Interviewer: The target is the glycosyltransferase subfamily 4-like N-terminal domain-containing protein from a Candidatus Bathyarchaeota archaeon.

Target sequence: MDHEVDMNRVLIVSERWWSDGTGGVLASHLIARLLRDAGFRLTVVHGTREPEKLSGVRYVYSSLLSVRDKHRLWLNCSLLARKHWFRKLIESSDVVYIPRYCYPLIPVAKRLGKRVRLVLR

Starting antibody Fv, numbered sequentially along each chain: VH: QVQLVQSGPEVKKPGASVKVSCKASGYTFTDYDMSWVRQAPGQGLEWLGWIFFDSGATNYAQKFQGRVTMTTDTSTSTASMELRSLRSDDTAVYYCARDKEVYTSGGDIIYNDIFDPWGQGTLVTVSS VL: DIQMTQSPVSLSASVGDRVTITCRASQSVGNELNWYQQKPGRAPKLLIYYASYLNTGGPSRFSGRGSETEFSLTISSLQPEDFATYYCQQVDESPLTFGQGTKLEIK

Structure prediction before any mutation:
């Protein structure tokens, strides 16, 4: 078997996740669909209570991301960065994609993701 | 039905290394992490680290960084933990434990790092 | 590292008693705290996850409470099979530290 597929793990971190949202949310959803269809294994960490899910994609809800205020979101990103389960996801990912406002996680992903080369906005 | 079966007891001298194995059955081995925990005689529990079986990614407790190596063999559904430069205070029962997740009704994972089940334990005795 | 301190370290109780064991974290861990039961010579067994959720198939006499730094495990009416050592574990940040244990003995 082709084990190079096991190096195609993409972690997406986006506080909002549904297809009908603003342009930024819509673009993220379309990119996730393209990545899934290209064979990447996707995990989406998000803060949306009723997300619009793509089949074949793993979803992880975090209440830390379920906030409207960007200042609180950024503080909560610092807390999320300390969670063992979240660090575990970064460490096991090849790519971390941050399409929206979870900016404090960009330097964290770079520091923790020894196998992860790319952080997207 | 999920089972973790560990290798048998080991007796080692200080300075040696030990490798403990943990064979999984009853679930999809590559879907879950494996953590390792030890318990010195009459003492409490101490977490050593975890390995994600699919990618081989590891996270070791800093106390063991440099002395521990965790590996997997997906063809045999076996996780292994090697502890090097053994000391007498490394005498303990070593456990493997599967990382269990809990999902929302909508299928999101909301709780992680729930160790269930545990292997039966492997006694490692380090004596001079 | 987050230190987890359990109290009491040991207690004796009778079948039918209500027992409460506490666990304190050196810093907030939110609700990310699990409880395990261990009988002599056996591996630990998951009892409560994330402060308050009873593991599937666990006896309803066990309940967990607390958040942040203060947590408790309560057994509403002790049964003979409940005499064991109980451990709390925080899973908020690495290393995933355990309390020192509380040994529950028959009086």
């Amino acid at each position: 078997m082709d084990h190079e597929v096991d190096m195609n793990r993409v972690l997406i971190v986006s506080e909002r996740w549904w297809s009908d949202g603003t342009g930024g949310v819509l673009a993220s959803h379309l990119i996730a669909r393209l990545l899934r269809d290209a064979g990447f294994r996707l995990t989406v960490v998000h803060g949306t209570r009723e997300p619009e899910k793509l089949s074949g994609v793993r979803y992880v809800y975090s209440s830390l991301l379920s906030v409207r205020d960007k200042h609180r979101l950024w503080l909560n990103c610092s807390l999320l960065a300390r969670k063992h389960w979240f660090r575990k996801l970064i460490e096991s990912s090849d790519v971390v994609y941050i399409p929206r406002y979870c900016y404090p996680l960009i330097p964290v992903a770079k520091r923790l993701g020894k196998r992860v080369r790319l952080v997207l906005r | 039905q999920v089972q973790l079966v560990q290798s048998g007891p080991e007796v080692k001298k200080p300075g040696a290394s030990v490798k403990v194995s943990c064979k999984a059955s009853g679930y999809t081995f590559t879907d879950y992490d494996m953590s390792w925990v030890r318990q010195a005689p009459g003492q409490g529990l101490e977490w050593l680290g975890w390995i994600f079986f699919d990618s081989g990614a590891t996270n070791y407790a800093q106390k063991f960084q440099g002395r521990v190596t965790m590996t997997t063999d997906t063809s045999t559904s076996t996780a292994s933990m090697e502890l090097r430069s053994l000391r007498s205070d490394d005498t303990a029962v070593y456990y493997c434990a599967r990382d269990k997740e809990v999902y929302t009704s909508g299928g999101d994972i909301i709780y992680n790092d729930i160790f269930d089940p545990w292997g039966q334990g492997t006694l490692v005795t380090v004596s001079s | 590292d987050i230190q987890m301190t359990q109290s009491p370290v040991s207690l004796s109780a009778s079948v039918g008693d209500r027992v409460t064991i506490t666990c304190r974290a050196s810093q907030s861990v939110g609700n990310e705290l699990n409880w395990y039961q261990q009988k002599p010579g056996r591996a630990p067994k998951l009892l409560i996850y994330y402060a308050s959720y009873l593991n599937t198939g666990g006896p309803s006499r066990f309940s967990g409470r607390g958040s942040e730094t203060e947590f408790s495990l309560t057994i509403s009416s002790l049964q003979p099979e409940d005499f064991a050592t109980y451990y709390c574990q925080q899973v908020d940040e690495s290393p995933l530290t355990f309390g020192q244990g509380t040994k529950l003995e028959i009086k």

Designer: Every structure and binding outcome here is computed rather than measured.

Interviewer: Take heavy-chain Gly106→Tyr + Ile109→Leu, in CDR-H3. Gly106's backbone hydrogen-bonds to target Lys53, while Ile109 rests against target Arg58 and Val60 and pairs backbones with Tyr59 and Tyr61. True or false: this weakens binding.

Designer: False, predicted binding strengthens, making this the baseline. Tyr106 keeps the Lys53 bond and adds contact with target Glu50, Leu109 retains only the Tyr59 pairing, and heavy-chain Asp113 gains a hydrogen bond to target His84. The ring's added surface may help, though neither replacement is isolated.

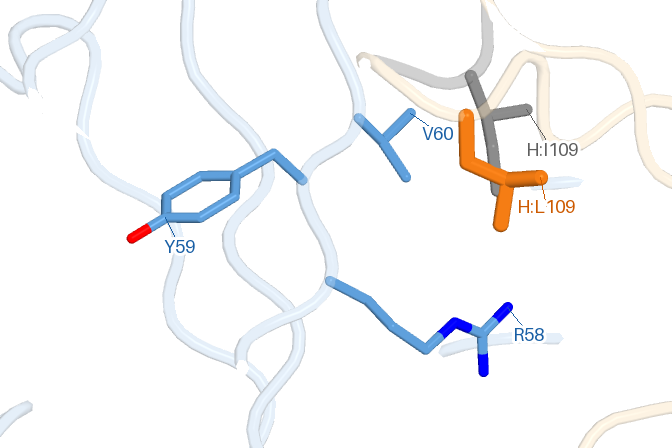
Heavy-chain Ile109→Leu by target Arg58, Tyr59 and Val60, with the old side chain gray, the new orange and the target blue. Each close-up shows one of several predicted models, with close polar atoms joined by dashes; the text goes by what most predictions agree on, which may be fewer bonds.

Interviewer: Heavy-chain Asp113 also salt-bridges target Lys88. Light-chain Glu32 bridges target Lys83, and light-chain Ser94 grazes His84. Does heavy-chain Asp113→Asn + light-chain Glu32→Asp + Ser94→His push affinity up or down?

Designer: Far down, in the prediction. No reliable pose emerges, so new contacts are unknown. Neutralizing one acid and shortening another plausibly undermines both lysine pairings.

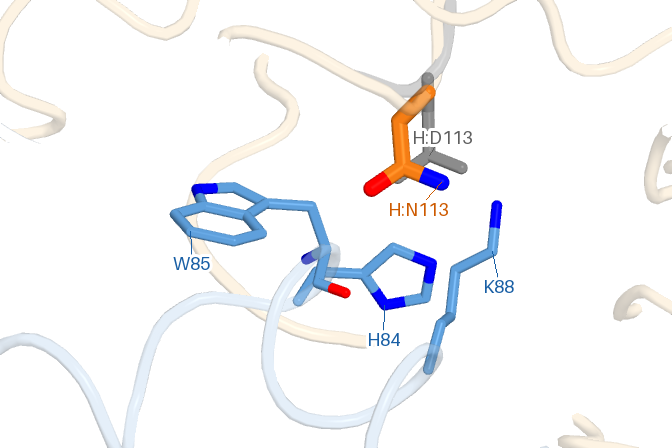
Heavy-chain Asp113→Asn on the earlier pose, near target His84, Trp85 and Lys88.

Interviewer: Consider heavy-chain Asp54→Ala + Leu109→Met. Asp54, in CDR-H2, salt-bridges target Arg9 and Arg41, and Leu109 pairs with target Tyr59. Is binding raised, lowered or preserved?

Designer: The model lowers it sharply and cannot place the antibody with confidence. Alanine offers the two arginines no countercharge, a likely cost, though the flexible methionine may contribute.

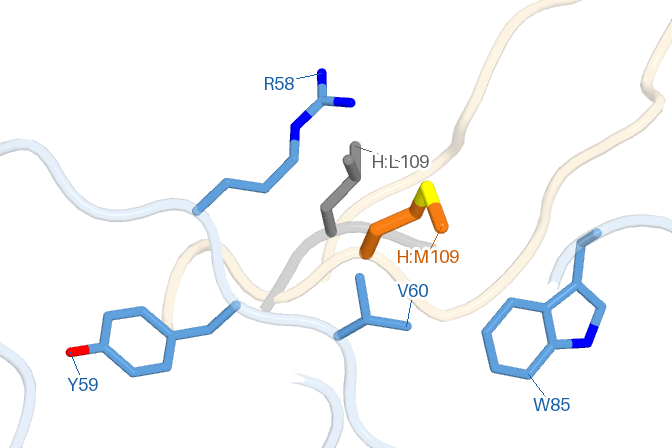
Heavy-chain Leu109→Met beside target Arg58, Tyr59, Val60 and Trp85.

Interviewer: Is heavy-chain Ser55→Met + Tyr106→His + light-chain Leu96→Phe a gain or a loss? On the target, Ser55 brushes Arg115, Tyr106 meets Glu50 and Lys53, and Leu96 lies against His84.

Designer: A large predicted loss, with the docking left uncertain. Methionine and phenylalanine might crowd their sites, while histidine offers less surface than tyrosine. Any of the three could matter.

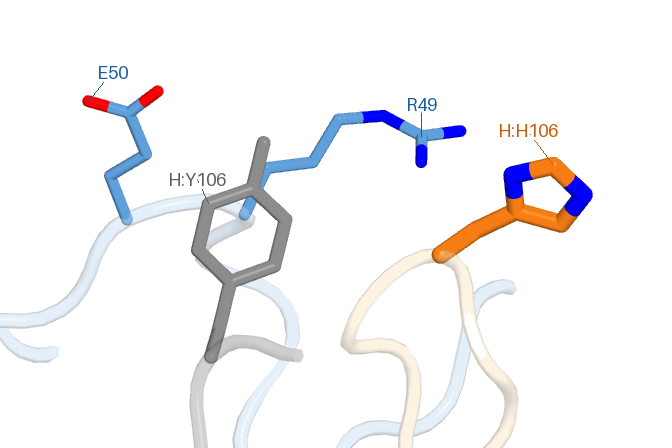
Heavy-chain Tyr106→His on the earlier pose, near target Arg49 and Glu50.

Interviewer: Heavy-chain Phe52 sits against target Arg9 and Ser92, while its neighbor Phe53 has no consistent contact. Tell me whether Phe52→Tyr + Phe53→Pro binds better or worse than the baseline.

Designer: Worse, as modelled, and without a dependable pose. Proline restricts the backbone and could distort CDR-H2 right beside Asp54, or the added hydroxyl may fit poorly.

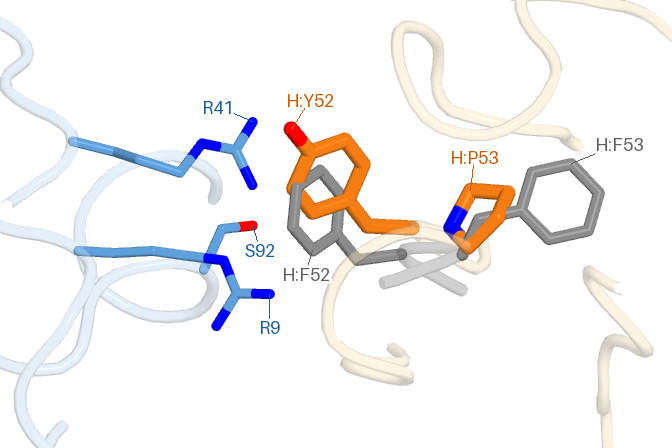
Heavy-chain Phe52→Tyr + Phe53→Pro with target Arg9, Arg41 and Ser92.

Interviewer: In CDR-L3, light-chain Asp92 salt-bridges target Lys83 and pairs backbones with His84, and light-chain Glu93 bridges target Arg82. Could Asp92→Trp + Glu93→Asp weaken the interaction?

Designer: Yes, it is expected to weaken greatly, and no clear binding mode remains. Bulky tryptophan may disturb the backbone pairing, and the shorter aspartate may struggle to reach Arg82.

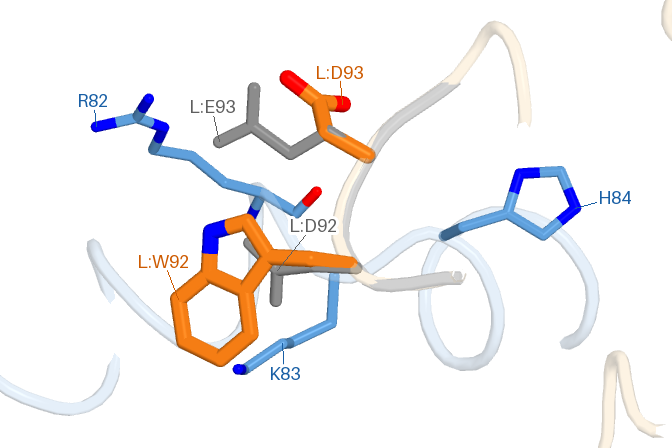
Light-chain Asp92→Trp + Glu93→Asp on the earlier pose, by target Arg82, Lys83 and His84.

Interviewer: True or false: heavy-chain Phe52→Leu + Tyr106→Asp + Leu109→Ile makes a weaker binder. On the target, Phe52 touches Arg9 and Ser92, Tyr106 touches Glu50 and Lys53, and Leu109 pairs with Tyr59.

Designer: True, far weaker in the model, with no trustworthy pose. Two aromatic rings disappear, and Asp106 could repel Glu50. Isoleucine is a less obvious suspect, since the starting design accommodates it.

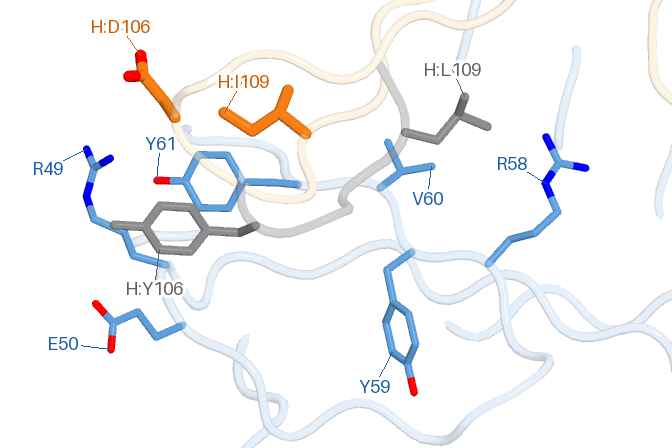
Heavy-chain Leu109→Ile + Tyr106→Asp on the earlier pose, near target Arg49, Glu50 and Arg58 through Tyr61.

Interviewer: Heavy-chain Asp31, in CDR-H1, salt-bridges target Arg9, and Tyr106 still contacts target Glu50 and Lys53. Which way does Asp31→Asn + Tyr106→Gly move affinity?

Designer: Steeply down, by prediction, and the pose becomes doubtful. The starting design docks with Gly106, so I suspect the lost charge near Arg9, perhaps compounded by a floppier CDR-H3.

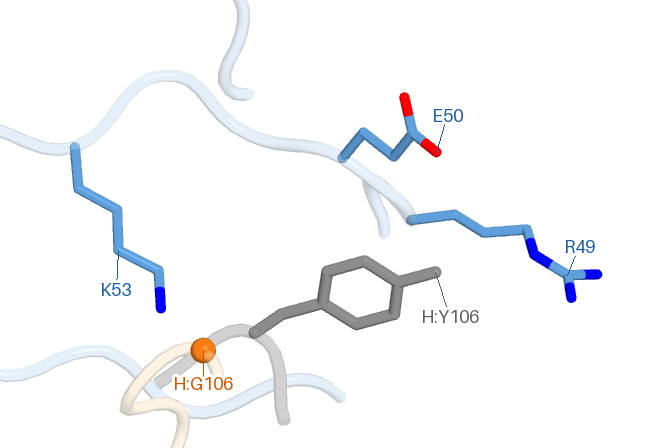
Heavy-chain Tyr106→Gly with target Arg49, Glu50 and Lys53.

Interviewer: Consider heavy-chain Tyr106→Ser + Tyr111→Glu. The first tyrosine makes those same Glu50 and Lys53 contacts, and the second leans on target Trp85 and Leu89. Does this raise, lower or preserve binding?

Designer: It lowers computed binding substantially, leaving no convincing placement. Glutamate would bring a charge against a hydrophobic patch, which is usually costly, and serine gives up the ring at 106.

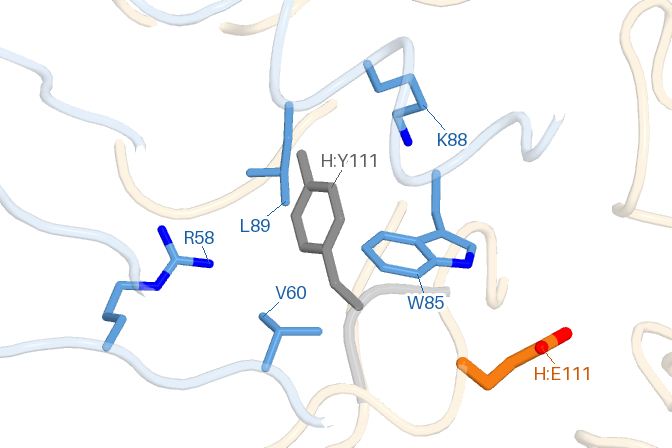
Heavy-chain Tyr111→Glu on the earlier pose, among target Arg58, Val60, Trp85, Lys88 and Leu89.

Interviewer: Heavy-chain Ser55 only skims target Arg115, and light-chain Glu93 salt-bridges target Arg82. Would you call heavy-chain Ser55→Asp + light-chain Glu93→Gln a gain or a loss?

Designer: A heavy loss in the prediction, with the complex poorly defined. Glutamine cannot form the Arg82 salt bridge, and a new acid near Arg115 apparently fails to compensate, or is itself unwelcome.

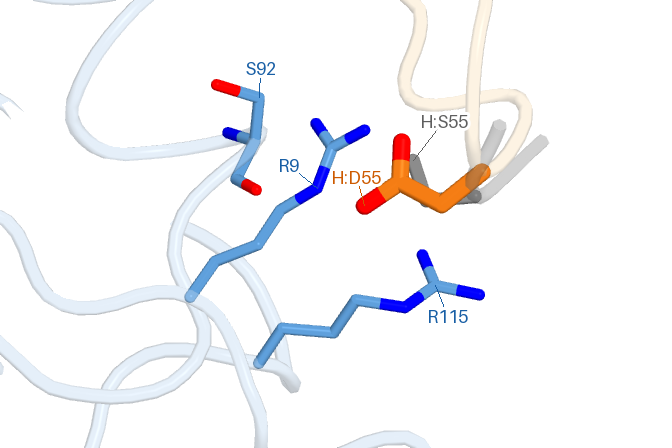
Heavy-chain Ser55→Asp near target Arg9, Ser92 and Arg115.

Interviewer: Tell me whether heavy-chain Phe52→Ala + Asp54→Gly leaves binding better or worse. Both residues touch target Arg9, with Phe52 also reaching Ser92 and Asp54 bridging Arg41.

Designer: Much worse, the model says, and it settles on no firm pose. Removing ring and acid together probably strips CDR-H2 of both packing and charge pairing around Arg9.

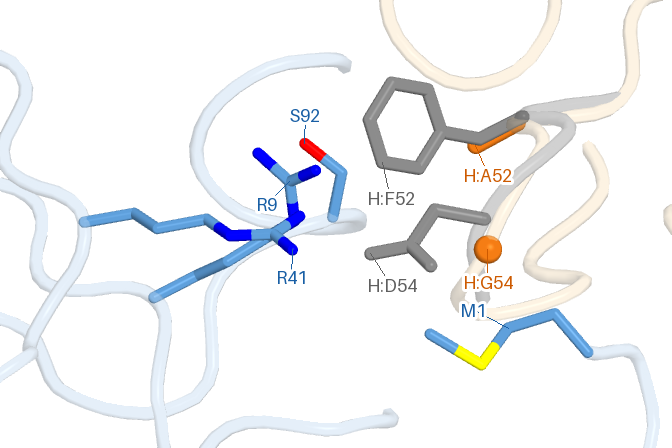
Heavy-chain Asp54→Gly + Phe52→Ala on the earlier pose, by target Met1, Arg9, Arg41 and Ser92.

Interviewer: Could heavy-chain Asp54→Thr + light-chain Asp92→Ser weaken the interaction? Asp54 pairs with target Arg9 and Arg41, and Asp92 with target Lys83 and the His84 backbone.

Designer: Yes, predicted binding falls a long way, and the docking is unreliable. Hydroxyls can hydrogen-bond but cannot balance a positive charge. Every variant lacking Asp54 has fared badly, though each carries a second replacement.

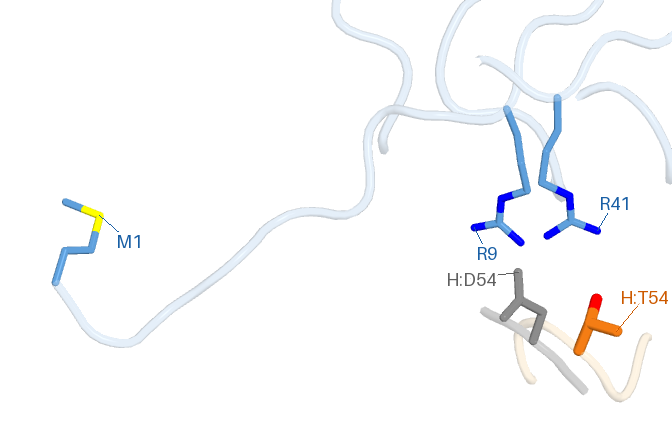
Heavy-chain Asp54→Thr with target Met1, Arg9 and Arg41.

Interviewer: Heavy-chain Ser55 has just its faint contact with target Arg115, and Thr104 in CDR-H3 has no stable partner. True or false: Ser55→Asn + Thr104→Asp weakens binding.

Designer: False, it is predicted to bind far more strongly and becomes the baseline. Asn55 hydrogen-bonds to the target Ser92 backbone, Asp104 salt-bridges target Arg49, and heavy-chain Tyr106 now rests on that arginine too. Two underused positions gain polar partners, which probably explains it, though I cannot divide the credit.

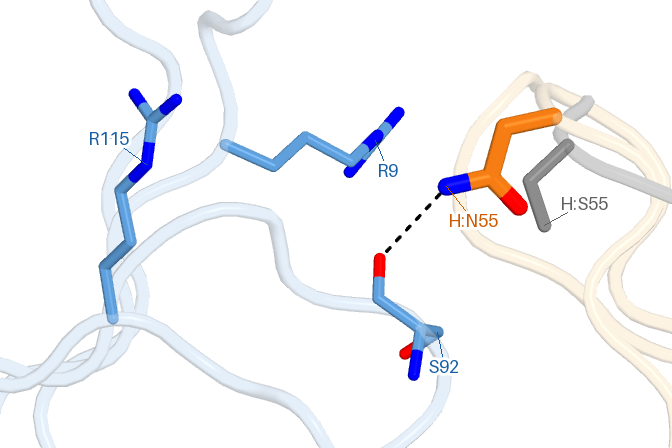
Heavy-chain Ser55→Asn beside target Arg9, Ser92 and Arg115.

Interviewer: Heavy-chain Gly107 lightly touches target Lys53 and Tyr59, while Leu109 pairs with Tyr59 and now contacts target Val60. Does Gly107→Ser + Leu109→Ile push affinity up or down?

Designer: Well down, as computed, with no credible pose. Glycine allows backbone angles that serine disfavors, so the loop may need it here. Returning to the beta-branched isoleucine could also cost something.

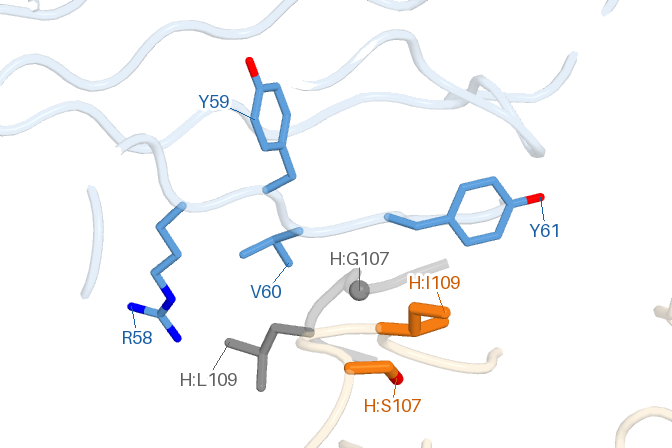
Heavy-chain Leu109→Ile + Gly107→Ser near target Arg58, Tyr59, Val60 and Tyr61.

Interviewer: Consider heavy-chain Tyr32→His + Asp99→Asn + Tyr111→Pro. Asp99 salt-bridges target Lys88, and neither tyrosine holds a steady contact in this baseline. Is binding raised, lowered or preserved?

Designer: Raised, in the prediction, and all three carry forward. Pro111 nestles against target Val60 and Trp85, and heavy-chain Gly107 gains a backbone hydrogen bond to target Lys53. His32 stays unengaged, and Asn99 merely grazes Lys88. Proline may supply nonpolar packing and stiffen the loop, while heavy-chain Asp33 and Asp113 still pair with the lysine.

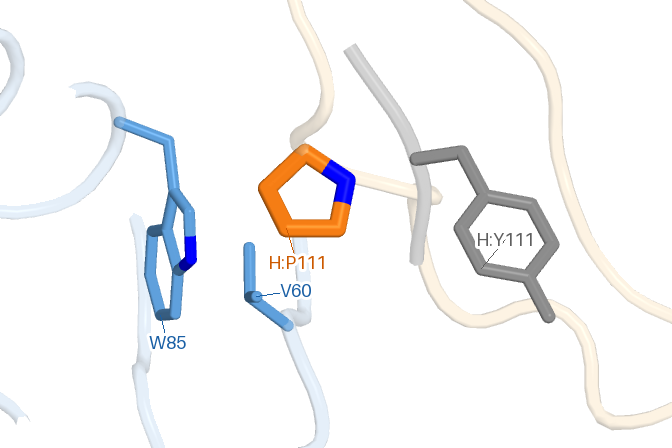
Heavy-chain Tyr111→Pro by target Val60 and Trp85, with the old binder laid onto the new pose.

Interviewer: Heavy-chain Asp108 salt-bridges target Arg49 and Lys53, hydrogen-bonds to His46 and touches Tyr59 and Tyr61. Light-chain Asp92 holds target Lys83 and His84. Is heavy-chain Asp108→Asn + light-chain Asp92→Asn a gain or a loss?

Designer: Seemingly neither; predicted binding is about equal, so the baseline stays. Both residues lose their salt bridges, as does heavy-chain Asp104 with Arg49. However, Asn108 keeps His46 and Tyr61, and Asn92 keeps the His84 backbone bond. Shape and hydrogen bonding may matter more than charge at these two positions.

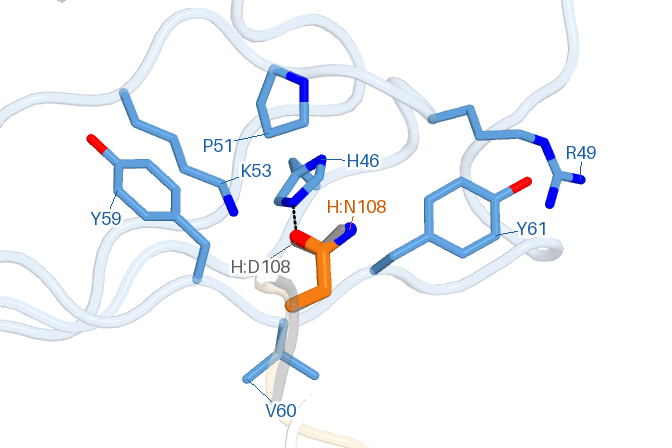
Heavy-chain Asp108→Asn among target His46, Arg49, Pro51, Lys53, Tyr59, Val60 and Tyr61.

Interviewer: Heavy-chain Trp50 lies against target Lys88 and Glu91, and Asn55 hydrogen-bonds with target Ser92 and Arg115. Tell me whether Trp50→Tyr + Asn55→Asp binds better or worse.

Designer: Worse, by prediction, despite new contacts. Tyr50 touches target His84 and Lys88 and hydrogen-bonds to Glu91, Asp55 salt-bridges Arg115, and light-chain Glu32 bonds to target Trp85. But position 55 loses its Ser92 bond, and heavy-chain Thr30, Ala57 and Asn59 release target Arg9, Ser92 and Glu91, respectively. Aspartate cannot donate asparagine's side-chain hydrogen bond, which may loosen that network, as may the smaller ring.

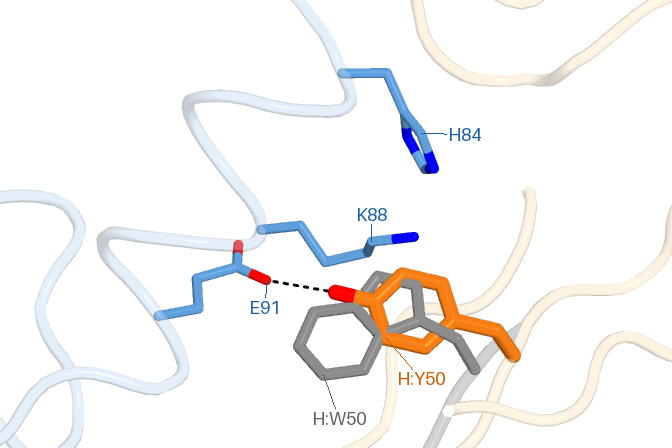
Heavy-chain Trp50→Tyr with target His84, Lys88 and Glu91.

Interviewer: Which design comes out best overall?

Designer: The one carrying heavy-chain Tyr32→His + Ser55→Asn + Asp99→Asn + Thr104→Asp + Gly106→Tyr + Ile109→Leu + Tyr111→Pro, with the light chain unchanged. It is predicted to bind far better than the start, in a confident pose.

Its sequence is: VH: QVQLVQSGPEVKKPGASVKVSCKASGYTFTDHDMSWVRQAPGQGLEWLGWIFFDNGATNYAQKFQGRVTMTTDTSTSTASMELRSLRSDDTAVYYCARNKEVYDSYGDLIPNDIFDPWGQGTLVTVSS VL: DIQMTQSPVSLSASVGDRVTITCRASQSVGNELNWYQQKPGRAPKLLIYYASYLNTGGPSRFSGRGSETEFSLTISSLQPEDFATYYCQQVDESPLTFGQGTKLEIK

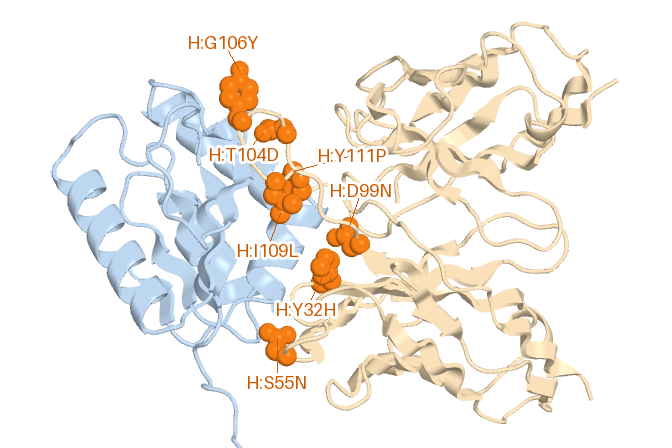
The whole final complex, with the target pale blue, the binder pale orange and side chains that differ from the start as orange spheres.

Interviewer: What does this target want from a binder?

Designer: The predictions favor acids facing its many basic residues. Heavy-chain Asp31 and Asp54 meet target Arg9 and Arg41, Asp33 and Asp113 meet Lys88, Glu101 meets Arg58, and Asp104 meets Arg49. Light-chain Glu32 and Glu93 meet target Lys83 and Arg82. Not every charge seems necessary, since asparagine is tolerated at heavy-chain 99 and 108 and light-chain 92.

They also favor aromatic packing from heavy-chain Trp50, Phe52 and Tyr106, and a hydrogen-bond donor at 55 for the target Ser92 backbone. CDR-H3 does best with Gly107, with Leu109 paired to the target strand at Tyr59, and with Pro111 against target Val60 and Trp85.

Avoid stripping acids from around target Arg9 and Arg82, putting charge against Trp85, or adding bulk near His84. Because every variant combines replacements, each single-position preference remains an inference.